# A minibinder on the helical face of a PadR regulator

The binder covered a largely hydrophobic surface of a PadR family transcriptional regulator from Blautia. That surface combined a helix near the target's N terminus, a leucine-bearing loop and a long helix toward its C terminus.

Target sequence: MGEKTLRLDIISMIILKLLSGKEAYAYEIMQEMDQTFNGLLTIQRGTIYPALYRMEEEGLITGQKRLTGKRMERVYYHIEPKGYEELEKLSKKCLELTETLQFFLKQDQGFTSDMRNVK

Starting binder, 74 residues: SDKEEKVSKLLVALVSGDDMDDDERQVALLKFLVLFANNPSLIERVIENNDEFSPKQKKRLRSLFKRIDEMFDQ

Here is the predicted structure of the unmutated complex.
Amino acid sequence: MGEKTLRLDIISMIILKLLSGKEAYAYEIMQEMDQTFNGLLTIQRGTIYPALYRMEEEGLITGQKRLTGKRMERVYYHIEPKGYEELEKLSKKCLELTETLQFFLKQDQGFTSDMRNVK
Amino acid sequence: SDKEEKVSKLLVALVSGDDMDDDERQVALLKFLVLFANNPSLIERVIENNDEFSPKQKKRLRSLFKRIDEMFDQ
Repeated sequence: MGEKTLRLDIISMIILKLLSGKEAYAYEIMQEMDQTFNGLLTIQRGTIYPALYRMEEEGLITGQKRLTGKRMERVYYHIEPKGYEELEKLSKKCLELTETLQFFLKQDQGFTSDMRNVK
Repeated sequence: SDKEEKVSKLLVALVSGDDMDDDERQVALLKFLVLFANNPSLIERVIENNDEFSPKQKKRLRSLFKRIDEMFDQ
């Protein structure tokens, strides 16, 4: 029984999207998320590492050790073909959810729209 | 705080909606979903404590928050 939730789907989608543009290690992924969302999205280590571990187990990404800078070993992740398929699936799911929410908001704006018809 | 102000601006845009076309609203909703996934408590705090929202806007934001919370429970 898979315990995938919408929260995990969204986090996975963002990670896969970032990795579709370049290889990165965990800190870089966290930094890119923060920058992309103007400081509104600060993903903690307790969230990102389990997500990366699970995504690697599923074959979506592959981690590779590299020596960076002052003899630091870092695990760089890159997206696999299965990861691109998952990214497309998750992106479609998220867009469909935003369309549902947009329809919900438009229905609630019916009263407001009537008032704005006098514009 | 600075984060609360940024969240407030996002929420105002979602419920006022006057200057947003559908593409802009979809992007704003995606940002809301991402923020909810990471920190729903921040959103709830802004909804309840921000004096800039009218009672009608707060009701709409609470309904939106509850709808999204239900989506995350599935």

All structures and binding effects here were computed predictions, and none was measured. Each design added mutations to the reference, the most favorable binder up to that point, and was compared with it. Mutated residues always belong to the binder.

## Along the binder's helices

The first design, Lys6 to Tyr with Leu35 to Val, was thought to leave the binder less able to bind. Lys6 in helix 1 had hydrogen bonded to the backbone of target Asn38 and lain against target Leu40, which Leu35 in helix 2 grazed. No reliable complex emerged, so neither mutation could be blamed, and the starting binder remained the reference.

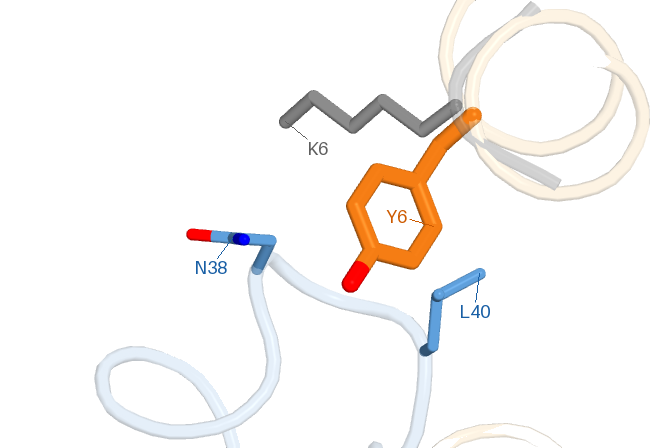
Lys6 to Tyr near target Asn38 and Leu40, with the old side chain gray, the new one orange and target residues blue. These views use one predicted model apiece and draw its polar contacts as dashes; only those that persist from model to model count as bonds in the text.

Leu30 to Phe with Phe72 to Leu was predicted to be favorable for binding. In helix 2, position 30 exchanged target Thr98 for Met13, whose flexible side chain suits an aromatic ring. In helix 4, Leu72 stayed against target Leu6 and Arg7, gained backbone hydrogen bonds to them and traded Ile10 for Leu97. Either change may have helped, and both entered the reference.

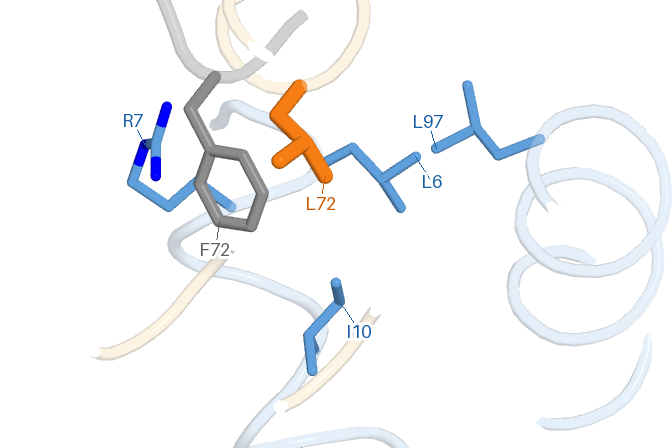
Phe72 to Leu among target Leu6, Arg7, Ile10 and Leu97.

For Arg25 to His with Gln74 to Arg, the computed call was weaker binding. His25 in helix 2 hydrogen bonded to target Gln102, which arginine had only brushed, while the terminal Arg74 found no lasting partner. The loss of binder Asp69's salt bridge to target Arg7 may have outweighed the new bond. Neither mutation was kept.

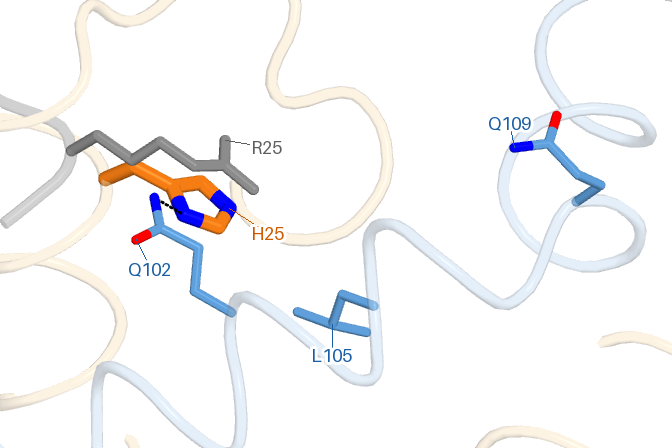
Arg25 to His near target Gln102, Leu105 and Gln109.

Modelled with the target, the design with Phe30 to Val and Arg60 to Lys seemed a weaker binder. Val30 touched target Cys94 instead of Met13. Lys60 in helix 4 still met target Phe111 but lacked arginine's salt bridge to Asp108. Either loss could have mattered, and the reference stood.

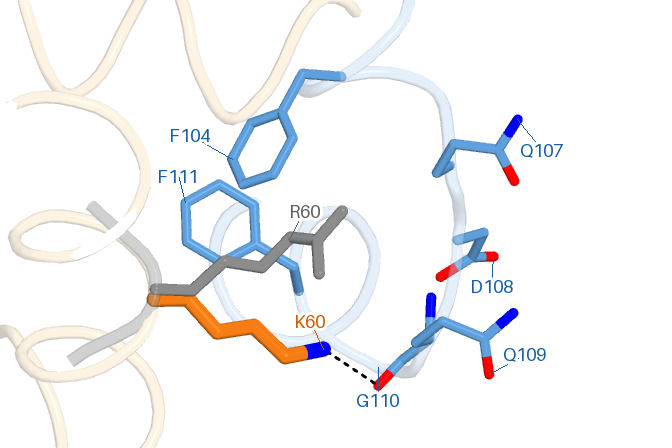
Arg60 to Lys with nearby target residues including Asp108 and Phe111.

Leu29 to Ala brought a predicted increase in binding. The leucine in helix 2 had rested against target Thr98, Leu101 and Gln102, whereas alanine reached only Gln102. However, binder Val34 and Leu35 now met target Leu41, and binder Phe65 met target Leu101. The smaller side chain plausibly let the surrounding helices settle better, and Ala29 was carried forward.

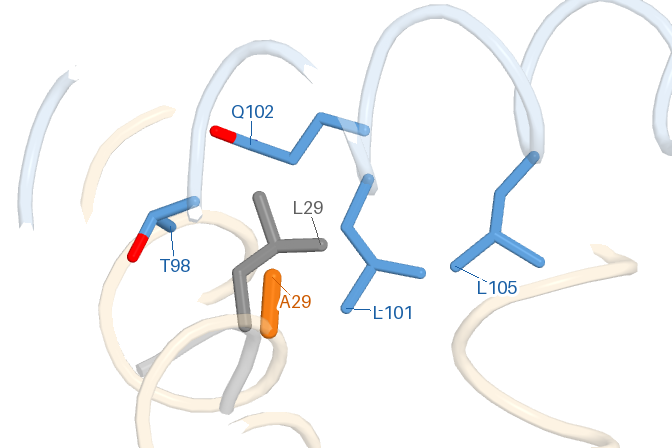
Leu29 to Ala facing target Thr98, Leu101, Gln102 and Leu105.

## The charged periphery

Asp73 to Asn was thought to reduce the binder's ability to bind. At the end of helix 4, a salt bridge to target Arg7 became a hydrogen bond. Because the two side chains are similar in shape, the missing charge was the likely cost. Asp73 stayed.

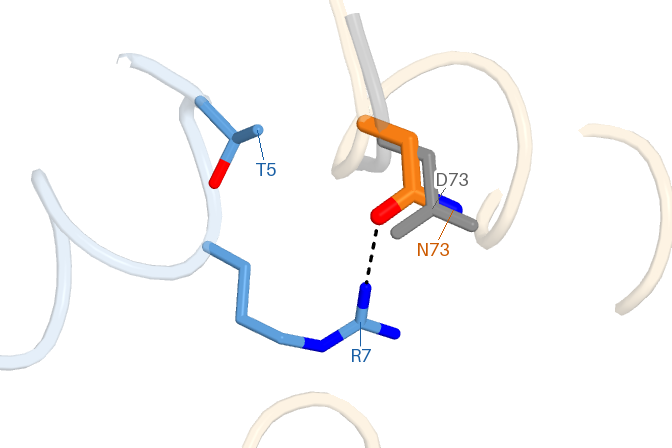
Asp73 to Asn beside target Thr5 and Arg7.

Glu44 to Lys with Lys59 to Glu was predicted to be unfavorable. These positions, in helices 3 and 4, had no persistent contact with the target before or after, so the contacts did not explain the result. Both charge reversals were dropped.

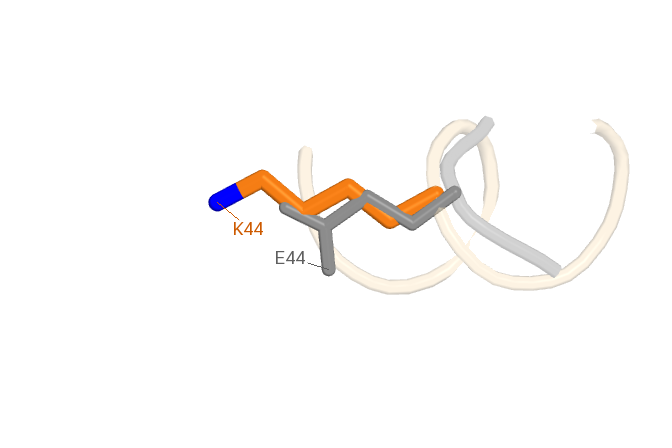
Glu44 to Lys, with no target residue close enough to be drawn.

## Helices 2 and 4 against the target's helices

Ala29 to Leu with Val34 to Leu was computed to weaken binding greatly. Ala29 had touched target Gln102, and Val34 had nestled among target Ile10, Ile14, Phe37 and Leu41. The model found no dependable placement for this design, which was discarded. Crowding was plausible, although earlier designs had accommodated Leu29.

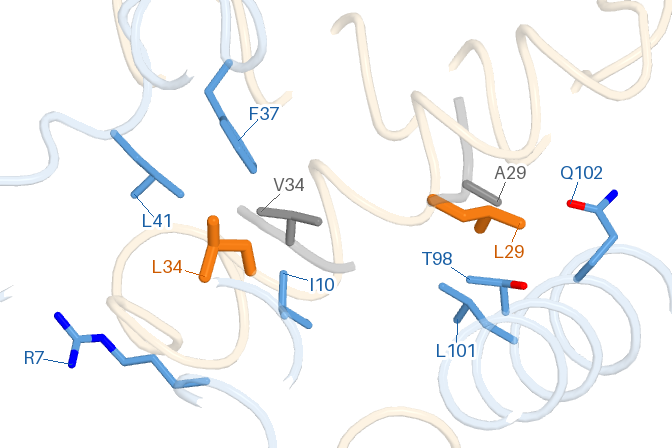
Val34 to Leu and Ala29 to Leu, with target residues including Ile10, Phe37, Leu41 and Gln102.

In the modelled complex, Gln26 to Phe with Leu64 to Ile seemed to give a stronger binder. Gln26 had touched target Leu95, and the ring extended that contact to Thr98 and Gln102, presumably burying more surface. Ile64 retained leucine's partners, target Phe104 and Leu105, while binder Ile68 also reached Phe104. The pair joined the reference, with the credit unresolved between them.

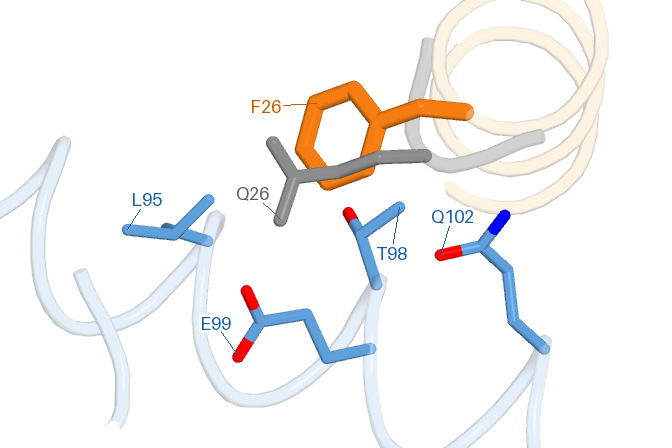
Gln26 to Phe along target Leu95, Thr98, Glu99 and Gln102.

Phe65 to Tyr produced a predicted decrease in binding. Phe65 in helix 4 had lain against target Leu101, but tyrosine held no stable contact. The binder shifted, and its Lys3 and Val7 left target Leu40. The added hydroxyl probably suited this nonpolar site poorly, and Phe65 was retained.

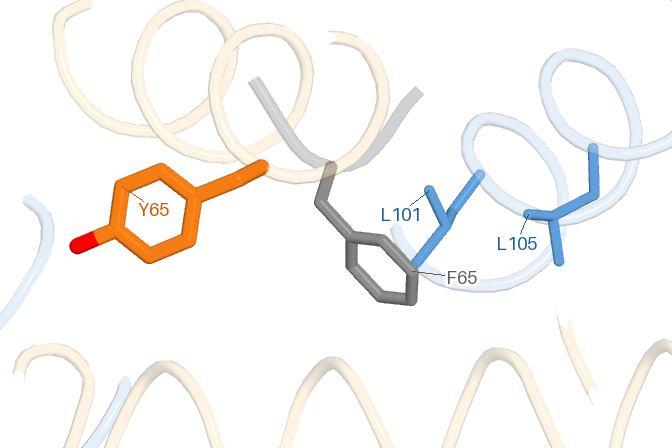
Phe65 to Tyr near target Leu101 and Leu105.

Ile64 to Tyr with Arg67 to Leu was expected to leave the binder far less able to bind. Both original side chains had leaned on target Phe104, and Ile64 on Leu105 too. With no trustworthy complex, excess bulk at 64 could not be distinguished from the loss of the long, charged Arg67. The reference was unchanged.

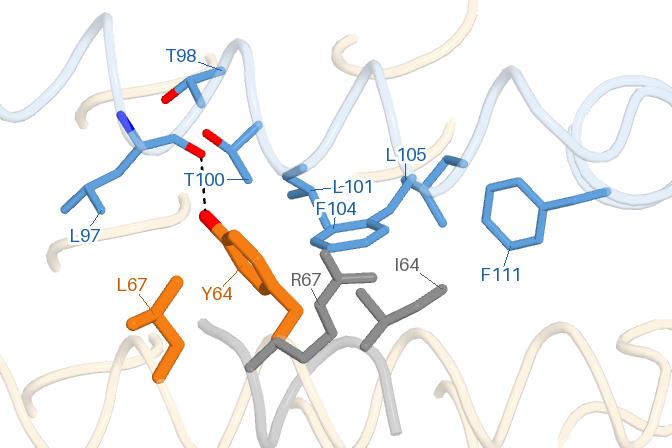
Ile64 to Tyr and Arg67 to Leu, with target residues including Leu101, Phe104 and Leu105.

Phe26 to Trp with Ala29 to Lys was predicted to be strongly unfavorable. These neighbors in helix 2 had both touched target Gln102, with Phe26 also covering Leu95 and Thr98. No convincing arrangement was found, perhaps because enlarging both held the helices apart. Neither was adopted.

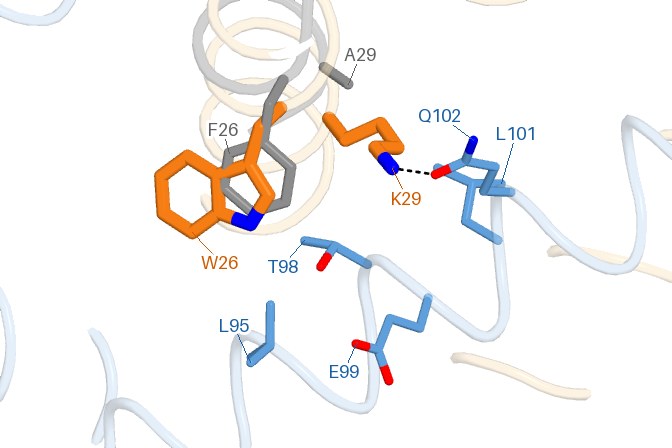
Phe26 to Trp and Ala29 to Lys facing target Leu95, Thr98, Glu99, Leu101 and Gln102.

## Around target Arg7 and the edges of the interface

For Leu72 to Arg, the computed call was much weaker binding. Leu72 had sat against target Leu6, Arg7 and Leu97, and the mutant could not be placed reliably. A positive charge among those leucines and beside another arginine was probably costly. Leu72 remained.

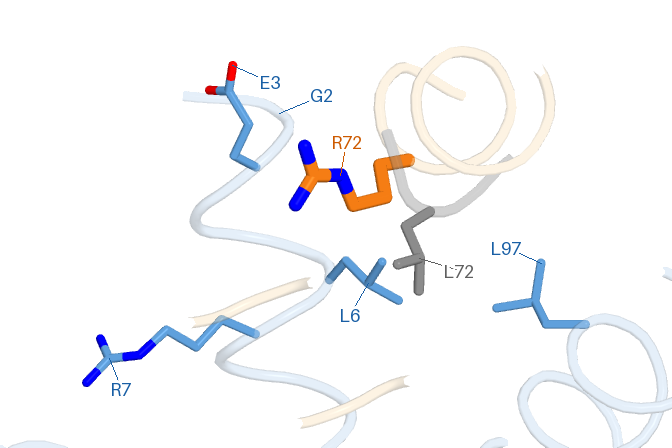
Leu72 to Arg near target residues including Leu6, Arg7 and Leu97.

Modelled in complex, the design with Ile64 to Lys and Asp73 to Asn seemed to bind about as well as the reference. Lys64 lost target Leu105 but kept Phe104 and hydrogen bonded to its backbone. Asn73 again made a hydrogen bond in place of the salt bridge to target Arg7. Lysine may have offset that loss, though it was never tried alone. The reference was retained.

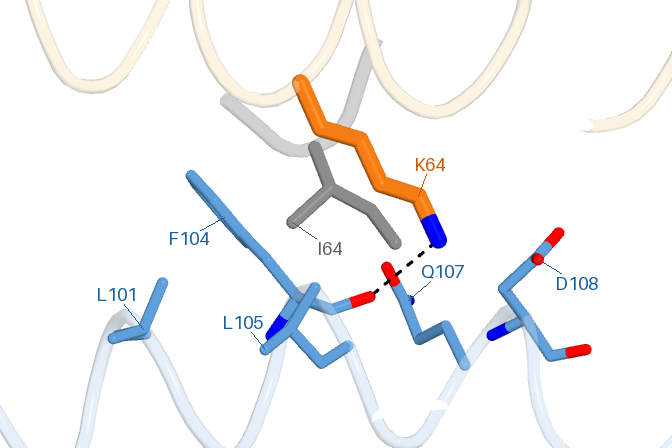
Ile64 to Lys near target residues including Phe104 and Leu105.

Lys6 to Arg with Asn38 to Gln gave a predicted increase in binding. Arg6 kept the contact with target Leu40 and restored a hydrogen bond to the backbone of target Asn38, absent since Ala29 was introduced. At the end of binder helix 2, Gln38 kept target Leu41, added Ile11 and hydrogen bonded to the backbone of Arg7. Longer polar side chains seemed to suit these backbone partners, and both were carried forward.

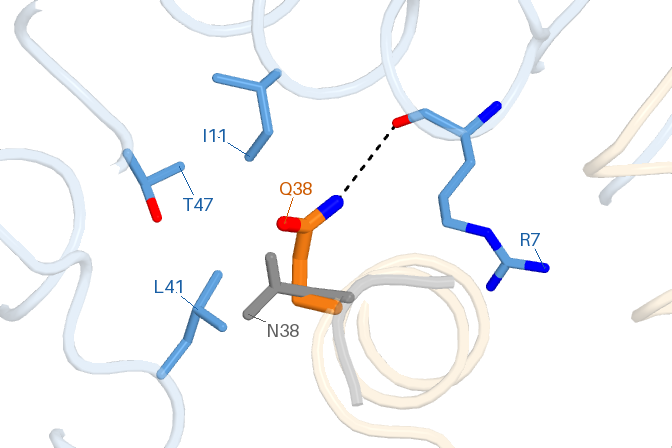
Asn38 to Gln among target Arg7, Ile11, Leu41 and Thr47.

Glu52 to Arg with Leu72 to Tyr was thought to leave the binder much less able to bind. Position 52, in a loop, went from no lasting contact to skimming target Met115 and Val118. Tyr72 hydrogen bonded to target Asp9 and touched Thr5, Leu6, Lys93 and Leu97, but lost leucine's backbone bonds. Binder Ala37 also lost its bond to target Arg7, suggesting that the larger ring disturbed this corner. Both mutations were dropped.

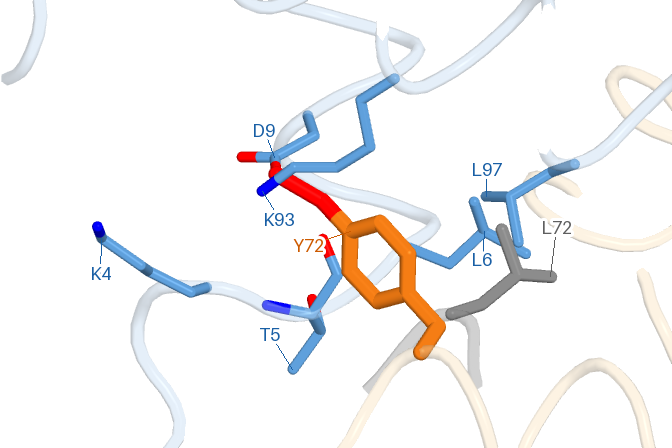
Leu72 to Tyr near target Thr5, Leu6, Asp9, Lys93 and Leu97, with the old binder laid onto the new pose.

## Around target Ile10 and Leu97

Leu33 to Ile with Met71 to Phe was predicted to be highly unfavorable. In helix 2, Ile33 kept target Leu97 but left Ile10 for Thr98 and Leu101. In helix 4, Phe71 also kept Leu97 but left Thr100 for Leu6 and Glu96, and binder Ile68 lost target Phe104. The stiffer side chains may have fitted less well, and the reference stood.

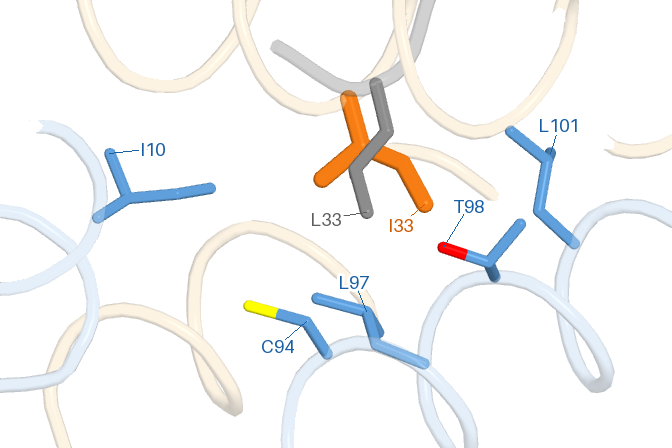
Leu33 to Ile among target Ile10, Cys94, Leu97, Thr98 and Leu101.

Val34 to Leu with Lys59 to Glu was computed to weaken binding sharply. Leu34 met the same target residues as valine, Ile10, Ile14 and Phe37, but binder Leu33 lost Ile10. Position 59 remained away from the target. Both designs containing Leu34 fared very poorly, suggesting a tight pocket, although Glu59 had also appeared in an earlier setback. Neither was kept.

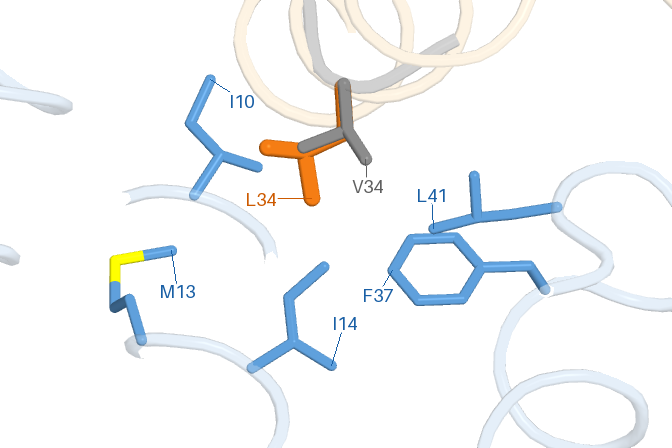
Val34 to Leu among target Ile10, Met13, Ile14, Phe37 and Leu41.

With Glu70 to Asp and Met71 to Phe, the modelled binder seemed weaker. Neither acid at 70 engaged the target. Phe71 held target Leu97 but lost Thr100, and binder Ile68 again lost target Phe104. That repetition hinted that flexible methionine fitted better than a ring, and the pair was set aside.

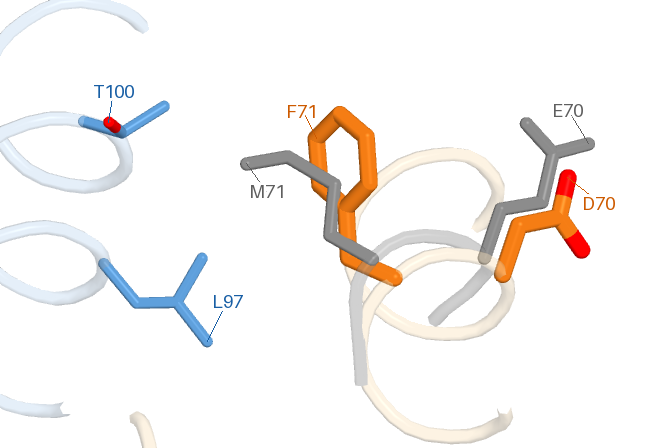
Met71 to Phe and Glu70 to Asp near target Leu97 and Thr100.

## The whole interface

The best design carried Arg6, Phe26, Ala29, Phe30, Gln38, Ile64 and Leu72. It was predicted to bind far better than the starting binder, with a confidently modelled interface.

Final binder: SDKEERVSKLLVALVSGDDMDDDERFVAAFKFLVLFAQNPSLIERVIENNDEFSPKQKKRLRSIFKRIDEMLDQ

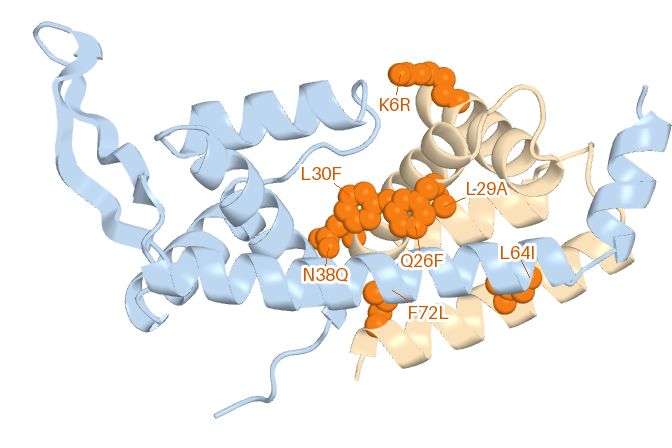
The final complex, with the target pale blue, the binder pale orange and side chains that differ from the start as orange spheres.

The predictions favored a nonpolar center with carefully sized side chains. In binder helix 2, this meant phenylalanines at 26 and 30 over target Leu95 and Met13, a small alanine at 29, and Leu33 and Val34 against target Ile10. In helix 4, Ile64, Phe65, Ile68, Met71 and Leu72 covered the target's helix from Leu97 to Leu105.

At the edges, the predictions favored binder Arg6 and Gln38 reaching the target backbone, Arg60 near target Asp108, and the acidic Asp69 and Asp73 paired with target Arg7. Single mutations argued against leucine at 29, a hydroxyl at 65, arginine at 72 and removing the charge at 73. Paired mutations argued, less certainly, against leucine at 34, isoleucine at 33, phenylalanine at 71, tryptophan at 26 and tyrosine at 64 or 72.